The surface this antibody covers is a patch of helices and adjoining loops, mixing hydrophobic and charged side chains, on the PABC domain of polyadenylate-binding protein 3 from Arabidopsis thaliana.

The target sequence is: PISKLTSSLASASPADRTRMLGEQLYPLVERHEPLHVAKVTGMLLEMDQAEILHLMESPEALKSKVSEALDVLRLSVD

The starting antibody Fv is: VH: QITLKESGPTLVKPTQTLTLTCTFSGFSLSISDLDISWIRQPPGKALEWLALIFSNDFVINNPSLKSRLTVTKDTSKNQVVLTMTNMDPVDTATYYCARVVGFFIFAYWGQGTLVTVSS VL: DIQMTQSPSSLSTSVGDRVTITCRASQGISKYLAWYQQKPGKAPKLLIYEASTLYSGVASRFSGSGSGTDFTFTISSLQPEDVATYFCQQNYRDDPTFGQGTKLEIK

Every structure here, and every gain, loss or tie, is a computational estimate rather than a measurement. Residues are numbered sequentially along each chain, not by an antibody scheme.

At the start, heavy-chain CDR-H2 lies against the target helix running from Ala38 to Glu46, and heavy-chain Asp35 forms a salt bridge with target Lys39. CDR-H3 reaches target His36, Leu73 and Val77, while CDR-L3 sits around target Leu35. Each design is built on, and compared with, the best so far, called the template.

The first design puts tyrosine in place of heavy-chain Phe58 and asparagine in place of light-chain Arg93, and it ranks about level with the template. In CDR-H2, the new ring still lies against target Gly22, Thr41 and Leu45, though no longer Gly42. In CDR-L3, arginine rests on target Leu35, whereas asparagine only grazes Leu35 and His36. Hydrogen bonds to target Glu46 and Tyr26 disappear elsewhere, at no evident net cost. The template stays unchanged.

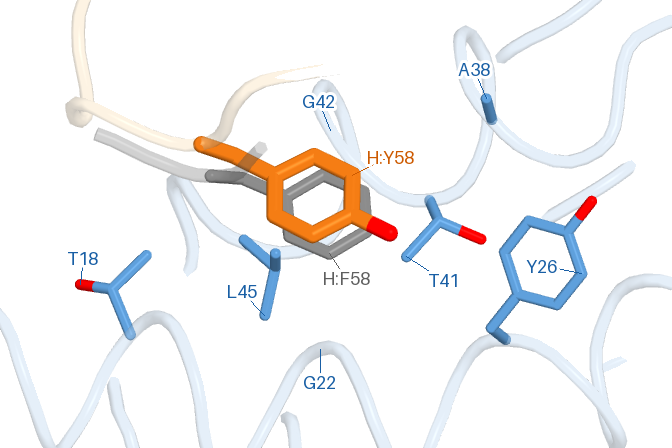
Tyrosine in place of heavy-chain Phe58 near target Gly22, Thr41 and Leu45, with the old side chain gray, the new one orange and target residues blue. Each close-up shows one of several predicted models, with close polar atoms joined by dashes; the text counts only contacts that most of the models share.

Valine in place of light-chain Tyr92 is expected to hurt. This CDR-L3 tyrosine leans on target Leu35, and with valine the complex cannot be modelled reliably. A short, branched side chain may cover the leucine less well than a broad ring.

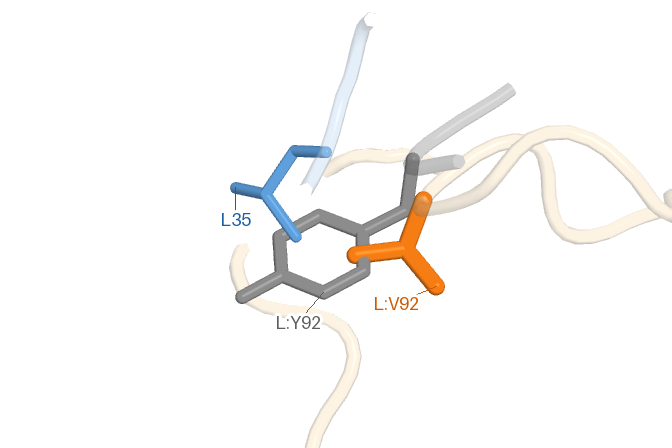
Valine in place of light-chain Tyr92, beside target Leu35.

Asparagine in place of light-chain Tyr92 also ranks lower. Again there is no dependable structure to show what becomes of the contact with target Leu35. Since a hydrophobic and a polar replacement both fall short, the ring's size probably matters, and tyrosine stays.

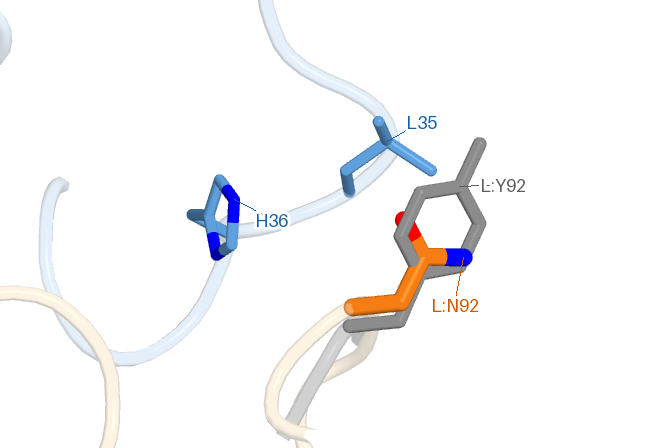
Asparagine in place of light-chain Tyr92, with target Leu35 and His36.

The next design has three heavy-chain mutations: tyrosine in place of Phe58, valine in place of Ile60 and aspartate in place of Ala107. Together they are computed to be favorable. Tyr58 keeps the old ring's contacts with target Gly22, Thr41, Gly42 and Leu45, and the smaller Val60 still meets target Ala38. Position 107, in CDR-H3, has no lasting contact before or after.

Elsewhere, light-chain Tyr49, Tyr55 and Ser56 now engage target Asp78, while heavy-chain Phe103 leaves target Lys39. The added light-chain contacts may explain the gain, but no single mutation can take the credit. All three enter the template.

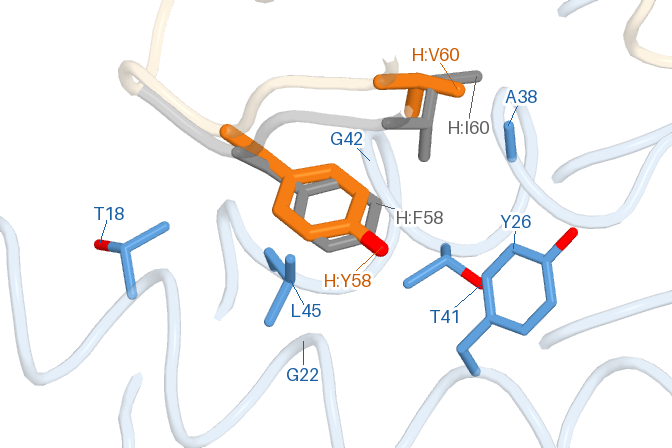
Tyrosine in place of heavy-chain Phe58 and valine in place of Ile60, near target Gly22, Ala38, Thr41 and Leu45.

Histidine in place of Tyr58, glutamate in place of Val60 and methionine in place of Ile105, all in the heavy chain, are predicted to be very harmful. In the template, these positions cover the target's Gly22 to Leu45 patch, Ala38 and Val77, respectively. The variant has no trustworthy placement. Bringing polarity and charge to largely nonpolar contacts is a plausible cause, though the mutations cannot be separated, and none is kept.

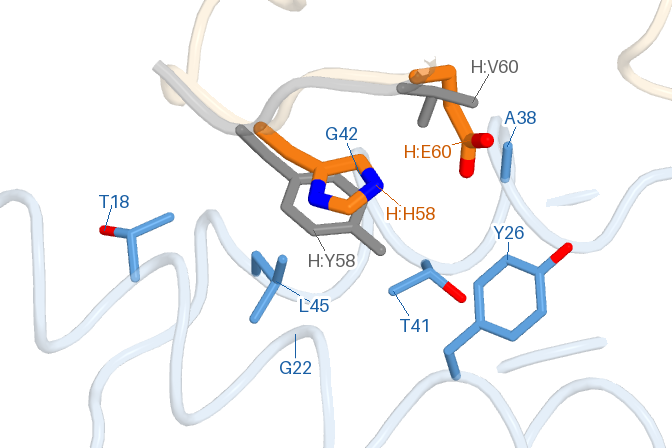
Histidine in place of heavy-chain Tyr58 and glutamate in place of Val60, overlaid on the template's pose near target Ala38, Thr41 and Leu45.

With phenylalanine in place of both heavy-chain Ile105 and light-chain Tyr32, the design ranks lower and is set aside. Position 105 in CDR-H3 still touches target Val77, and position 32 in CDR-L1 still touches target His36. The losses lie elsewhere: light-chain Tyr49 and Ser56 let go of target Asp78, and light-chain Asp94 loses its hydrogen bond to target Tyr26. Either the added bulk or the missing hydroxyl might shift the light chain.

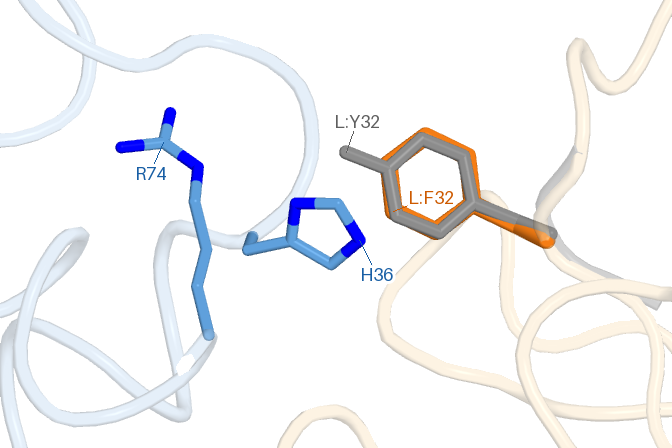
Phenylalanine in place of light-chain Tyr32, with target His36 and Arg74.

Tryptophan in place of heavy-chain Phe104 is expected to help. Both rings, in CDR-H3, lie against target Lys39, but the indole offers more surface to lysine's long side chain. Light-chain Tyr49 gains a hydrogen bond to target Asp78, light-chain Tyr55 reaches target Val77, and the backbone of light-chain Asn91 bonds to target His36, although the bond to target Tyr26 goes. The larger ring may thus work partly by reseating its neighbors. It joins the template.

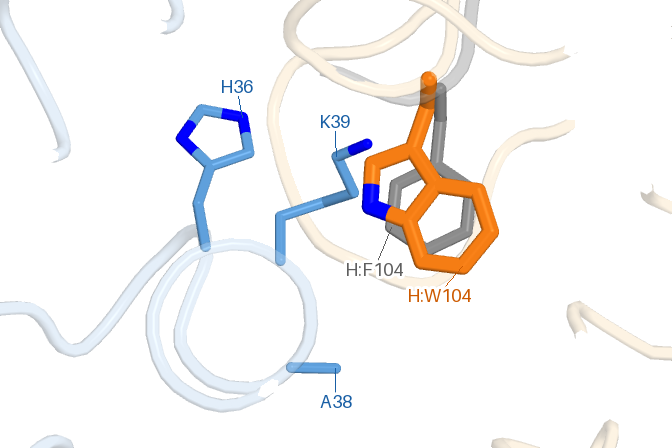
Tryptophan in place of heavy-chain Phe104, with target His36, Ala38 and Lys39.

Leucine in place of heavy-chain Asp57, paired with glutamine in place of heavy-chain Tyr58, ranks far lower. The aspartate only brushes target Thr18, but the tyrosine spans target Thr18, Gly22, Thr41, Gly42 and Leu45. Neither replacement holds a stable contact, and the antibody sits differently. Losing the ring is the likelier cause, though the leucine may contribute. Both are dropped.

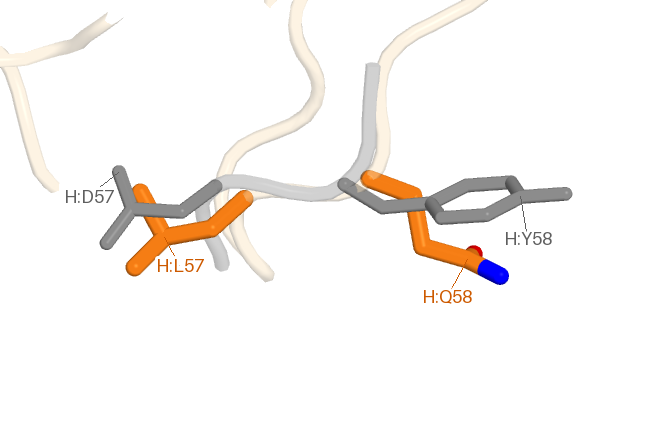
Glutamine in place of heavy-chain Tyr58 and leucine in place of Asp57, with the old binder overlaid on the new pose.

Leucine in place of heavy-chain Phe103 is predicted to be helpful. The CDR-H3 phenylalanine touches target His36, Leu70, Leu73 and Arg74, while leucine keeps only His36 and Leu73. Heavy-chain Gly102 also loses a backbone hydrogen bond to target Ser76. These thinner contacts do not explain the improvement, but leucine is carried forward.

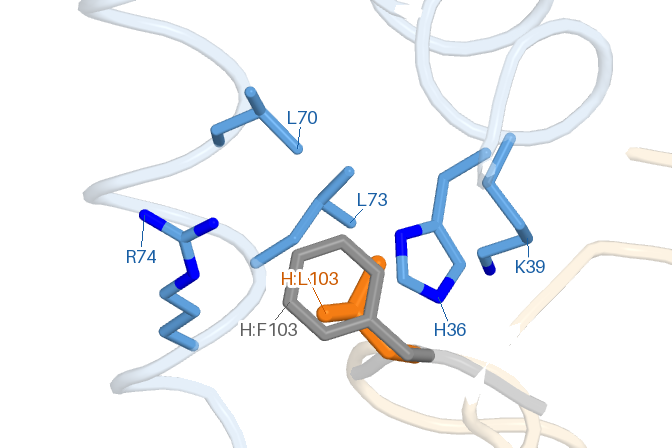
Leucine in place of heavy-chain Phe103, among target His36, Leu70, Leu73 and Arg74.

On its own, asparagine in place of light-chain Arg93 is predicted to be harmless, with no clear benefit. Both side chains rest on target Leu35, which suggests that this contact needs neither arginine's length nor its charge. The template stays as it is.

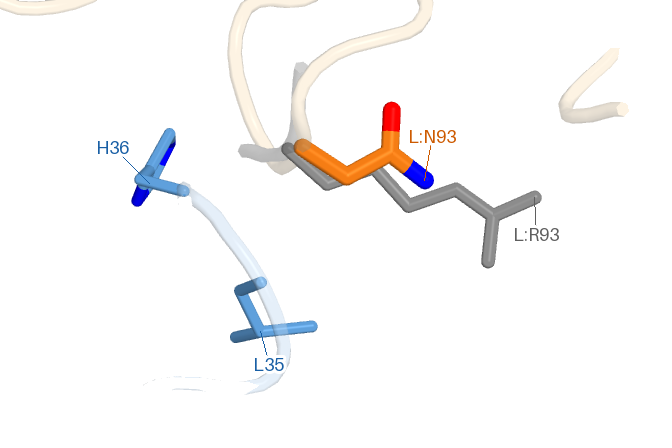
Asparagine in place of light-chain Arg93, beside target Leu35 and His36.

Another design combines tryptophan in place of heavy-chain Tyr58, lysine in place of heavy-chain Gly102 and proline in place of light-chain Leu54. It is computed to be strongly unfavorable. Tryptophan keeps the tyrosine's contacts and adds target Tyr26 and Ala38. Lysine retains the backbone hydrogen bond to target Lys39 and reaches target Leu73, Leu75 and Val77. Proline, in CDR-L2, gives up a faint touch on target Asp78.

The wider contact does not account for the result. Crowding, a charge beside hydrophobic residues or loop strain could each be responsible, and the template is unchanged.

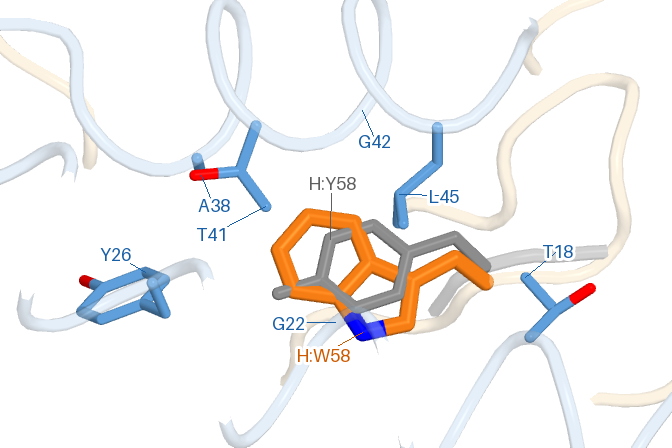
Tryptophan in place of heavy-chain Tyr58, near target Gly22, Tyr26, Ala38 and Leu45.

Tyrosine in place of heavy-chain Leu52, threonine in place of heavy-chain Leu103 and tryptophan in place of light-chain Tyr92 are together expected to hurt badly. Position 52 in CDR-H2 loses a marginal contact with target Lys39. Threonine still meets target His36 and Leu73, and tryptophan preserves both the packing on target Leu35 and a backbone bond to His36. Heavy-chain Gly102 even regains its bond to target Ser76. The contacts leave this drop unexplained, and nothing is retained.

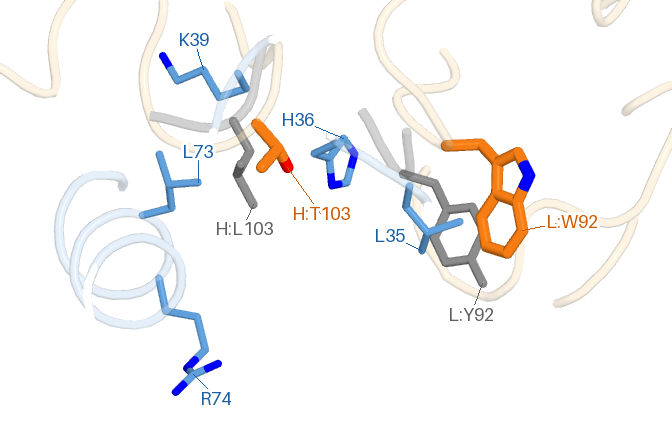
Threonine in place of heavy-chain Leu103 and tryptophan in place of light-chain Tyr92, with target Leu35, His36 and Leu73.

A design with serine in place of light-chain Lys31 and asparagine in place of light-chain Arg93 ranks higher and becomes the template. Position 31, in CDR-L1, makes no persistent contact in either form. Position 93 stays on target Leu35, and light-chain Asp94 stops packing against target Val37. Because asparagine alone is neutral on the same template, the gain seems to need the serine, by itself or in combination. Reduced positive charge might matter, but the contacts offer no explanation.

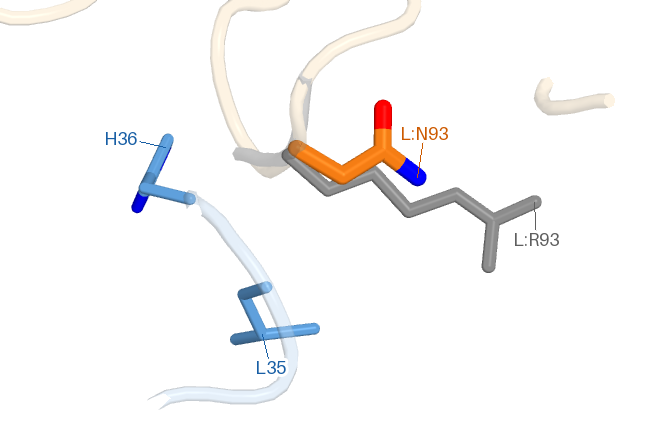
Asparagine in place of light-chain Arg93, next to target Leu35 and His36.

Leucine in place of heavy-chain Phe54 is computed to be unfavorable. The CDR-H2 ring covers target Lys39 and Gly42, whereas leucine reaches only Gly42. Uncovering the lysine's hydrocarbon stem is the probable cost, so phenylalanine remains.

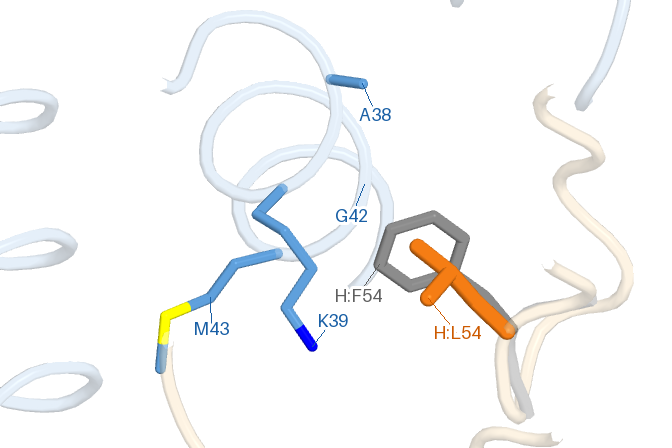
Leucine in place of heavy-chain Phe54, with target Ala38, Lys39, Gly42 and Met43.

Proline in place of light-chain Asn93 is predicted to be very harmful and is not adopted. Packing against target Leu35 dwindles to a glancing touch on Leu35 and His36. Light-chain Asp94 recovers its contact with target Val37, but light-chain Tyr49 no longer packs against target Asp78. Since arginine and asparagine are both accepted here, proline's constrained backbone probably distorts CDR-L3.

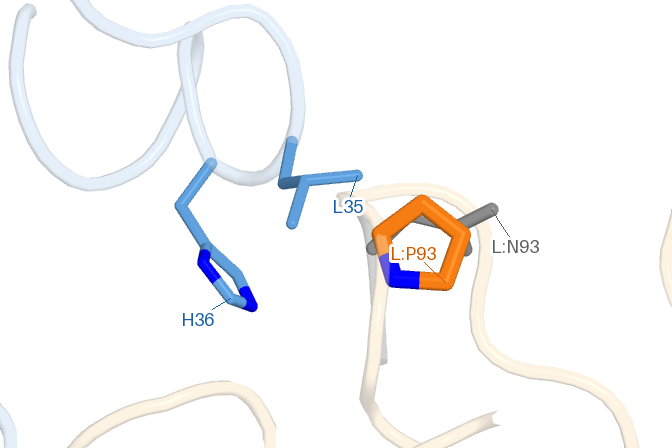
Proline in place of light-chain Asn93, beside target Leu35 and His36.

The best design overall carries heavy-chain Tyr58, Val60, Leu103, Trp104 and Asp107, with light-chain Ser31 and Asn93. It ranks far higher than the start, and its interface is modelled with confidence.

Its sequence is: VH: QITLKESGPTLVKPTQTLTLTCTFSGFSLSISDLDISWIRQPPGKALEWLALIFSNDYVVNNPSLKSRLTVTKDTSKNQVVLTMTNMDPVDTATYYCARVVGLWIFDYWGQGTLVTVSS VL: DIQMTQSPSSLSTSVGDRVTITCRASQGISSYLAWYQQKPGKAPKLLIYEASTLYSGVASRFSGSGSGTDFTFTISSLQPEDVATYFCQQNYNDDPTFGQGTKLEIK

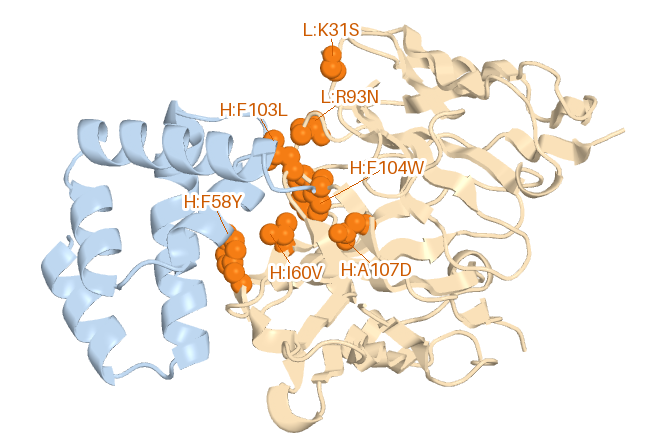
The whole final complex, with the target pale blue, the binder pale orange and side chains that differ from the start as orange spheres.

The predictions favor a binder that surrounds target Lys39, with a salt bridge from heavy-chain Asp35, a backbone hydrogen bond from Gly102 and aromatic rings at heavy-chain 54 and 104, preferably tryptophan at 104. Nearby, they favor tyrosine or phenylalanine at heavy-chain 58 over target Gly22, Thr41 and Leu45, and an aliphatic residue at heavy-chain 60 against target Ala38. The polar heavy-chain Ser55 and Asn56 supply hydrogen bonds to target Glu46. Against target His36 and Leu73, leucine outranks phenylalanine at heavy-chain 103.

In the light chain, the favored arrangement keeps Tyr92 on target Leu35, Asp94 bonded to the target backbone at Val37 and Ala38, and Tyr49, Tyr55 and Ser56 around target Val77 and Asp78. The predictions argue against smaller side chains at light-chain 92, leucine at heavy-chain 54 and proline at light-chain 93. They also discourage histidine, glutamine or tryptophan at heavy-chain 58, though less certainly, since each appears only alongside other mutations.